Engineer: What surface does the binder cover on UPF0292 protein ENF24_05580, from Methanosarcinales?

The target is: MTAKIKDGVRRYEQIEQVLEEMRRESDCGAVIVVEGKNDVSALRNLGIRGAIKSLSGQSLLHLADTLAYDYDSVIILTDWDRKGDELSSRIAIYLQAHGTTTDTALRAWLKKLVRKDIKDVQGLDTYLLKLRQDIIKYVR

The starting minibinder is: NEEEEARALKAVLERLIEAAEDSGNEQLARNLRGFIDFLDEGDDAEEVAEIARYLLRRDRRRQ

Backbone model:
Amino acid sequence: MTAKIKDGVRRYEQIEQVLEEMRRESDCGAVIVVEGKNDVSALRNLGIRGAIKSLSGQSLLHLADTLAYDYDSVIILTDWDRKGDELSSRIAIYLQAHGTTTDTALRAWLKKLVRKDIKDVQGLDTYLLKLRQDIIKYVR
Amino acid sequence: NEEEEARALKAVLERLIEAAEDSGNEQLARNLRGFIDFLDEGDDAEEVAEIARYLLRRDRRRQ
Repeated sequence: MTAKIKDGVRRYEQIEQVLEEMRRESDCGAVIVVEGKNDVSALRNLGIRGAIKSLSGQSLLHLADTLAYDYDSVIILTDWDRKGDELSSRIAIYLQAHGTTTDTALRAWLKKLVRKDIKDVQGLDTYLLKLRQDIIKYVR
Repeated sequence: NEEEEARALKAVLERLIEAAEDSGNEQLARNLRGFIDFLDEGDDAEEVAEIARYLLRRDRRRQ
């Protein structure tokens, strides 16, 4: 077994665990915040059933204010580039100041698992399929 | 310093891995080993610690 395949199995397992936690939190009413519409589609393909809100078509402040008003719990899942890091920090600071339960740890976990290969949430579903296919080839 | 923080966090993670294995929590042990890998790759220790604390809080809620 090559080191690359062993690394891929661990990464796949951890990504699936993060996604399962997101599904659980989403099913319990947490809203997930993403940057654009393609990110929403990727998360739906990954089995997220609850509310997803995107920044597309609105300002960061307007979205953050809406989130604080409408939701008790927010998971931030902006892209894993410099802009996404800044957006995550700014939204989290606003929400936490308003007493809204805010999660940034799941994003941080995913970032460390995928950042070498993808920077955008919209690519996550395709990336996970690729990892799974690589694992299947190994076990043959 | 950053290297000292990473070394200290790795020592904590190793003890947590041992405890997780002793209690039969194999998934937690695997996750914590992954966090050691993050530190070995040079990831920020404070971010890794944040993820680890999240995971431990989640694990307690399920127990």

Analyst: Its second and third helices cover a mostly helical patch, with Gln17, Glu21 and Glu25 on one side and Ala105, Leu106, Trp109 and Lys112 on the other. All structures and binding effects here are computed, not measured.

Engineer: Take R30H. The binder's Arg30 only grazes target Gln14.

Analyst: Predicted affinity falls, and no reliable pose emerges. So marginal a contact doesn't explain the loss.

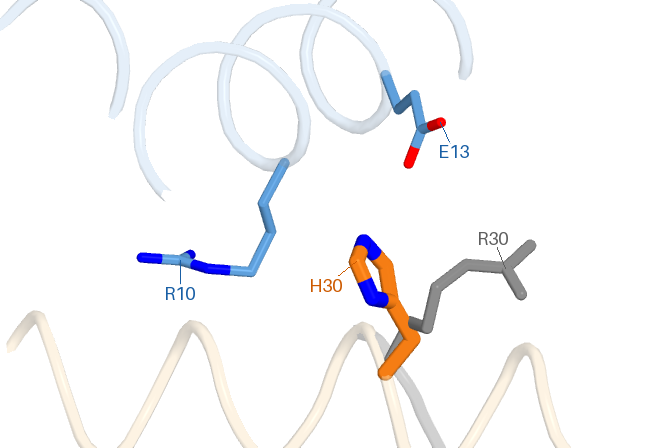
R30H near target Arg10 and Glu13, with the old side chain gray, the new orange and target residues blue. In every panel, a dashed line is a polar contact in that particular model; the text counts only contacts that most of the models share.

Engineer: And R30K with E47W? Arg30 brushes Gln14, while Glu47 forms a salt bridge with target Lys112.

Analyst: It is a much poorer predicted binder, with no dependable pose. Losing that charge pair may hurt, though either mutation could be responsible.

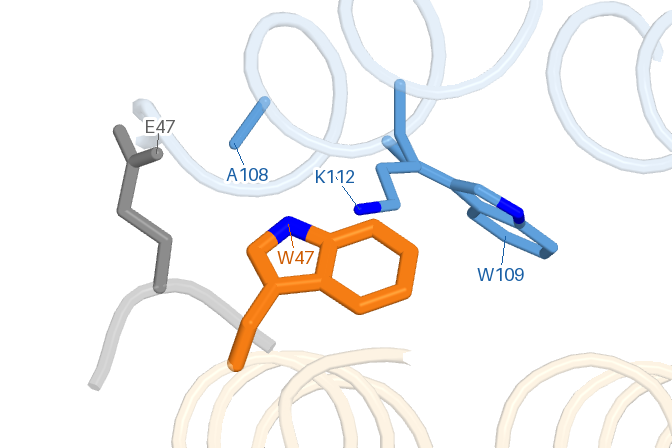
E47W beside target Ala108, Trp109 and Lys112.

Engineer: What about Q27K and R62Y? Gln27 rests against target Gln17, and Arg62 pairs with target Glu21, near the like-charged Arg24.

Analyst: Predicted affinity is about unchanged, so the starting sequence remains the working design. Lys27 hydrogen-bonds to Gln17, Tyr62 makes no lasting contact, and binder Arg58 gains a salt bridge with Glu25. Gains and losses may cancel.

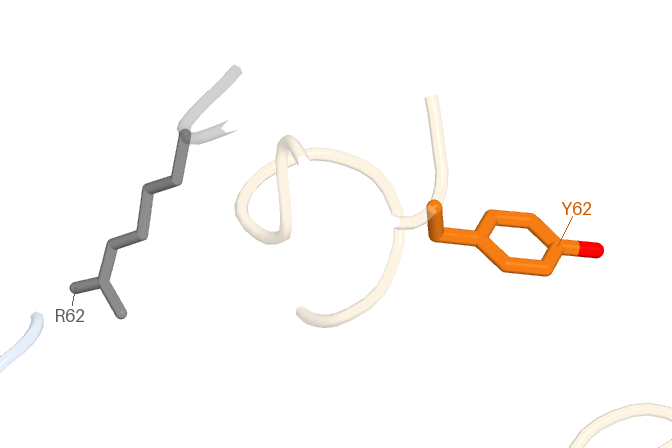
R62Y, with the old binder laid onto the new pose and no target residue close enough to draw.

Engineer: F35H with D43N? Phe35 touches target Trp109, and Asp43 pairs with Lys112.

Analyst: Predicted affinity falls sharply, and the pose is uncertain. Making an aromatic contact more polar and removing a negative charge could each contribute.

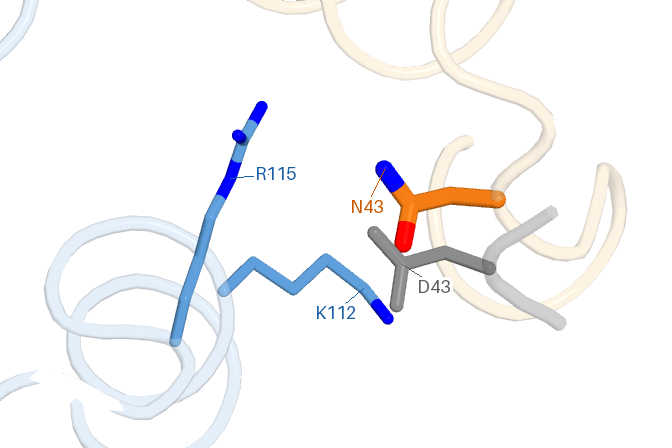
D43N near target Lys112 and Arg115.

Engineer: E50L with R58K? Glu50 hydrogen-bonds to target Thr104, and Arg58 forms a salt bridge with Glu21.

Analyst: This is a better predicted binder and becomes the working design. Leu50 settles against Ala105 and Lys58 pairs with Glu25, though binder Tyr54 loses its hydrogen bond to Glu21. Either the nonpolar contact or the shifted charge pair may help.

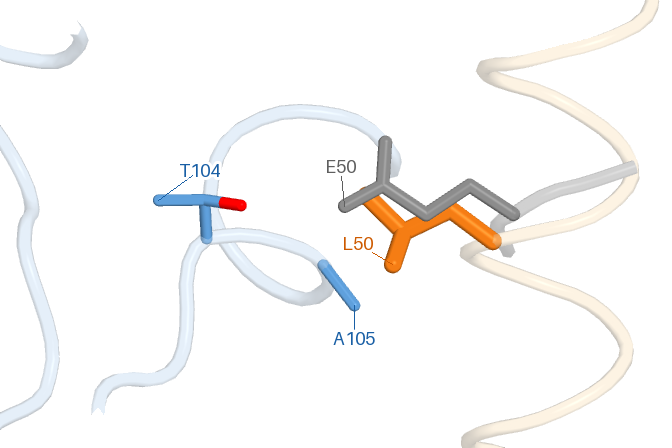
E50L beside target Thr104 and Ala105.

Engineer: I51W? Ile51 nestles among target Ala108, Trp109 and Lys112.

Analyst: Predicted affinity is far lower, without a credible pose. Tryptophan is probably too bulky for that space.

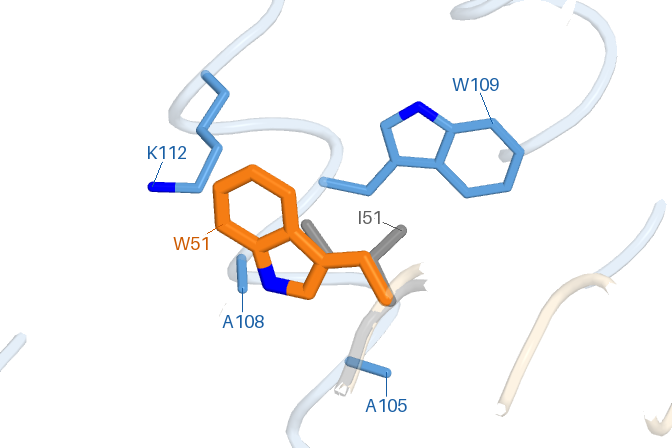
I51W laid onto the earlier design's pose, among target Ala105, Ala108, Trp109 and Lys112.

Engineer: Consider E47D and R62K. Glu47 pairs with Lys112, while Arg62 pairs with Glu21 and touches Arg24.

Analyst: The design is a poorer predicted binder. Asp47 keeps its salt bridge, but Lys62 loses Glu21 while staying near Arg24, and binder Ile51 slips off Lys112. Both charges survive, so reach and shape may matter.

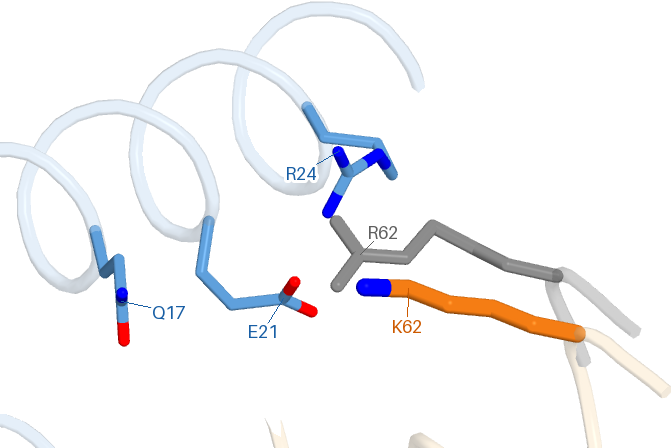
R62K near target Gln17, Glu21 and Arg24.

Engineer: F38Q with L55I? Phe38 lies against target Trp109, Lys112 and Leu113, and Leu55 also meets Trp109.

Analyst: Predicted affinity drops steeply, and the binder has no trustworthy placement. Both mutations alter the nonpolar cover over Trp109, a plausible cause.

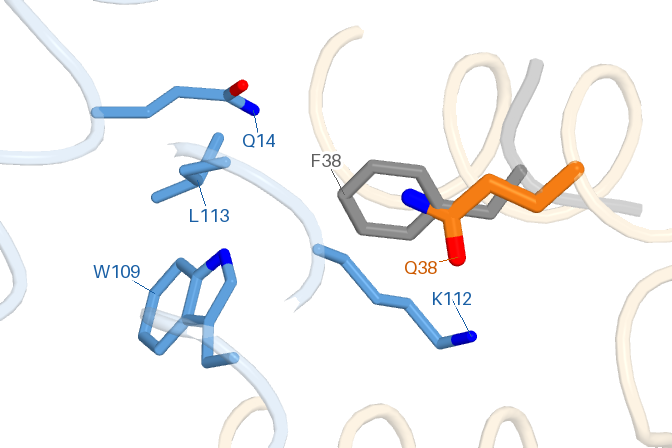
F38Q near target Gln14, Trp109, Lys112 and Leu113.

Engineer: And F38W with D59N? Phe38 has those same neighbors, while Asp59 has no lasting target contact.

Analyst: Predicted affinity rises, and both mutations join the working design. Trp38 lies against Trp109 and Lys112, and Asn59 makes no steady contact. Elsewhere, binder Glu47 gains Ala108 and Gln27 loses a hydrogen bond to Gln17. The larger ring may fit better, but its effect isn't isolated.

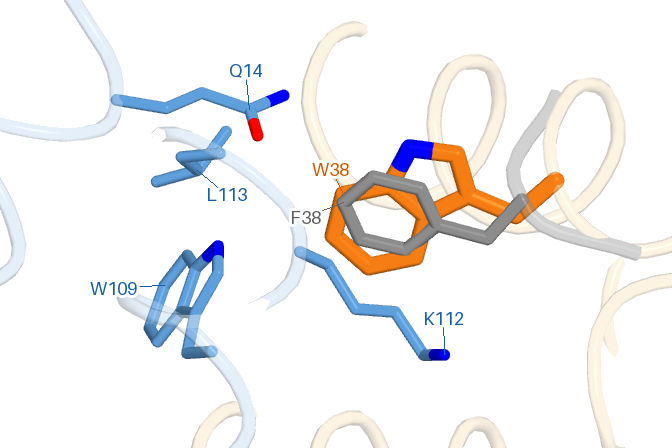
F38W near target Gln14, Trp109, Lys112 and Leu113.

Engineer: K58L? Lys58 touches Glu21 and pairs with Glu25.

Analyst: Here predicted affinity is lower. Leu58 still touches Glu21 but loses Glu25. Binder Tyr54 and Arg61 gain polar bonds to Glu21, yet leucine itself probably suits these carboxylates poorly.

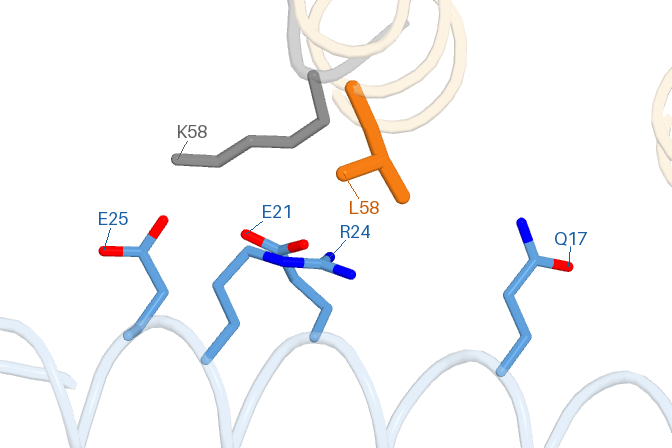
K58L near target Gln17, Glu21, Arg24 and Glu25.

Engineer: And K58Q, replacing that same lysine beside Glu21 and Glu25?

Analyst: That gives a better predicted binder, which becomes the working design. Gln58 hydrogen-bonds to both glutamates, suggesting that well-placed donors matter more here than positive charge.

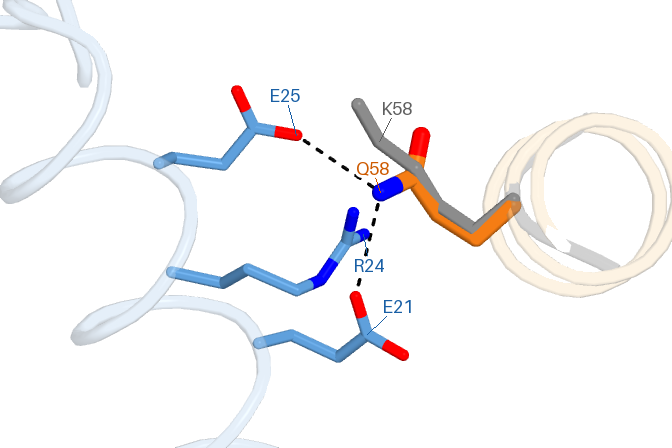
K58Q beside target Glu21, Arg24 and Glu25.

Engineer: N31Q with V48S? Asn31 hydrogen-bonds to Gln14 and Gln17, and Val48 just skims Lys112.

Analyst: Predicted affinity is much lower, with the pose unresolved. A longer amide might fit badly, or serine might destabilize the binder's helix.

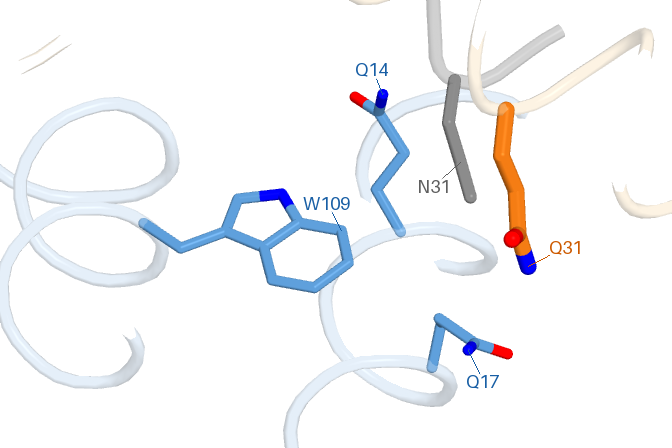
N31Q near target Gln14, Gln17 and Trp109.

Engineer: Q27R with L32F? Gln27 leans on Gln17, and Leu32 has no stable target contact.

Analyst: Predicted affinity is higher, so both enter the working design. Arg27 keeps Gln17 and adds a salt bridge to target Glu20. That may outweigh binder Phe35 and Tyr54 leaving Trp109, and binder Asp37 losing target Arg10. Phe32 makes no steady target contact but could contribute indirectly.

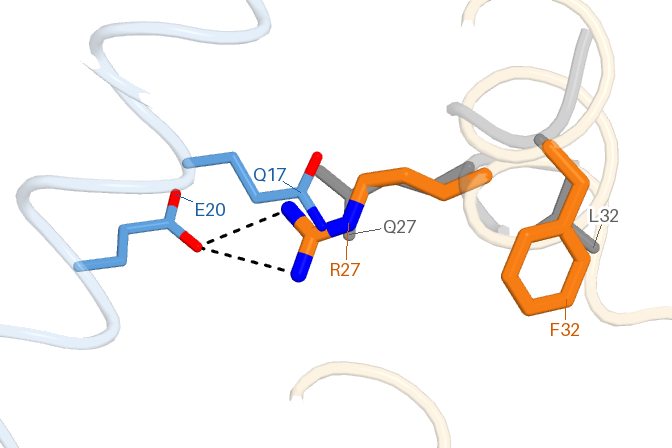
Q27R and L32F, with target Gln17 and Glu20.

Engineer: Q58N with R61N? Gln58 hydrogen-bonds to both glutamates, and Arg61 pairs with Glu25.

Analyst: Predicted affinity falls. Asn58 hardly reaches either glutamate and Asn61 loses contact, although Tyr54 picks up Glu25. Asparagine seems too short for these positions.

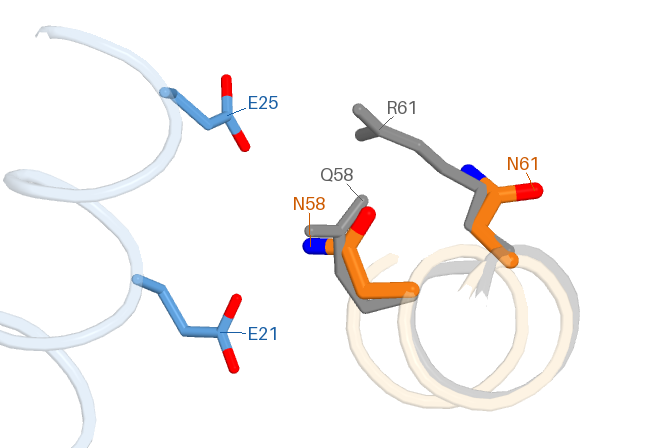
Q58N and R61N near target Glu21 and Glu25.

Engineer: Y54M with R61Q? Tyr54 spans target Glu21, Asp103, Ala105 and Leu106, while Arg61 pairs with Glu25.

Analyst: It is a far poorer predicted binder. Met54 contacts Ala105, Leu106 and Trp109, Gln61 only brushes Glu25, and Gln58 loses its hydrogen bond there. Phe35 and Asp37 regain their partners, but the weakened hold on the acidic residues probably costs more.

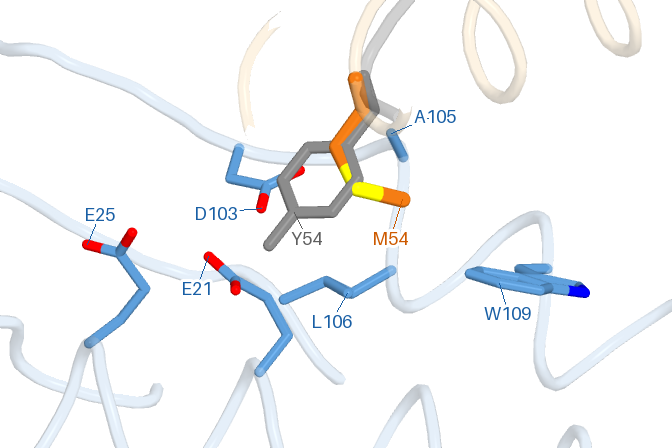
Y54M among target Glu21, Glu25, Asp103, Ala105, Leu106 and Trp109.

Engineer: L50Y? Leu50 sits against Ala105.

Analyst: Predicted affinity is lower. Tyr50 keeps Ala105 and hydrogen-bonds to Thr104, and salt bridges form elsewhere, but Tyr54 loses Glu21 and Asp103. The added ring may displace its neighbor.

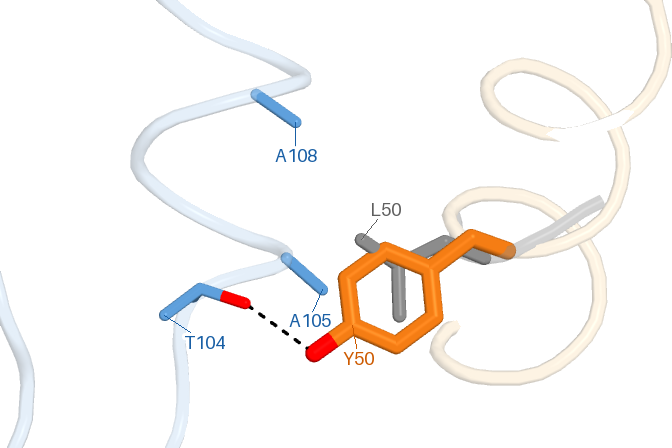
L50Y near target Thr104, Ala105 and Ala108.

Engineer: N31Q with R62F? Asn31 hydrogen-bonds to Gln17, and Arg62 pairs with Glu21 near Arg24.

Analyst: Predicted affinity falls a long way. Gln31 keeps its bond, Phe62 trades Glu21 for contact with Arg24, and Gln58 loses its hydrogen bond to Glu21. Losing Arg62 was tolerated alongside Q27K, whereas both N31Q designs fare badly, so Gln31 is suspect, though never tried alone.

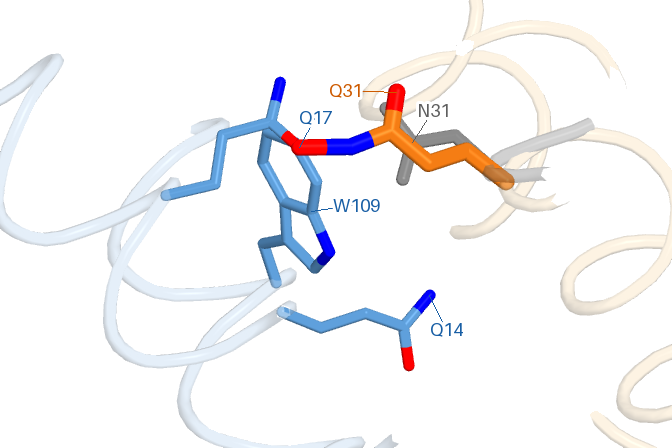
N31Q beside target Gln14, Gln17 and Trp109.

Engineer: R61K? Arg61 forms a salt bridge with Glu25.

Analyst: Predicted affinity holds about steady, and the working design keeps arginine. Lys61 makes the same salt bridge, so either long, positive side chain appears to serve.

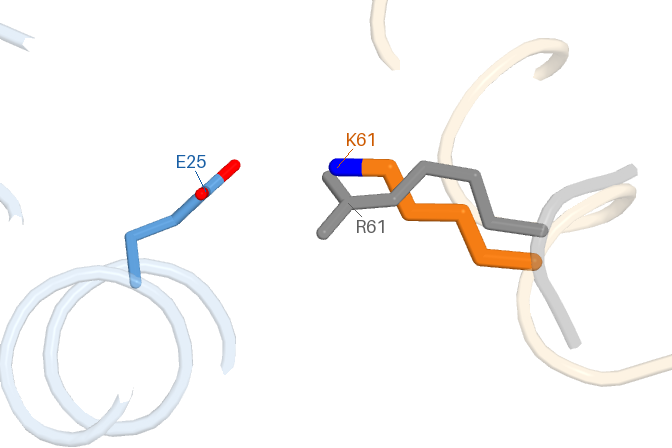
R61K beside target Glu25.

Engineer: Which design comes out best overall?

Analyst: The one carrying Q27R, L32F, F38W, E50L, R58Q and D59N. It is a far better predicted binder than the start, with a confidently modelled interface.

Its sequence is: NEEEEARALKAVLERLIEAAEDSGNERLARNFRGFIDWLDEGDDAEEVALIARYLLRQNRRRQ

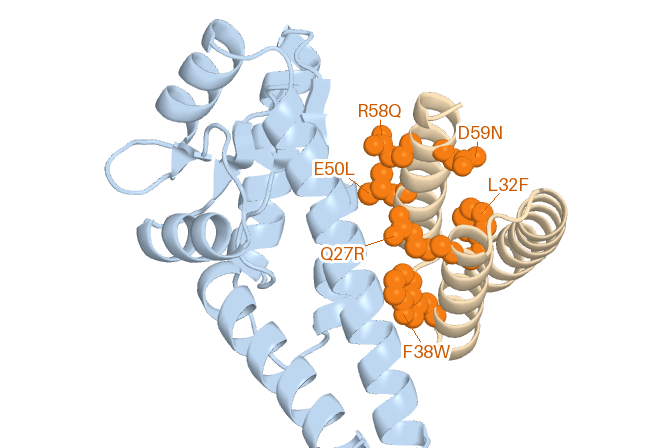
The final complex, with the target pale blue, the binder pale orange and side chains that differ from the start as orange spheres.

Engineer: So what does this target want from a binder?

Analyst: The predictions favor nonpolar cover over target Trp109 from binder Trp38, Ile51 and Leu55, with Leu50 against Ala105 and Tyr54 stretching from Leu106 to Glu21. Acidic residues at binder positions 43 and 47 complement Lys112. On the polar side, they favor Arg27 toward Glu20, Asn31 toward Gln17, Gln58 between Glu21 and Glu25, and arginine or lysine at 61. Arg62 pairs with Glu21, though its importance is less clear.

They disfavor bulky rings at binder positions 50 and 51, leucine at 58 and histidine at 30. With less certainty, because these mutations come in pairs, they also argue against glutamine at 31 or 38, methionine at 54, removing the charges facing Lys112, and side chains too short to reach the target's glutamates.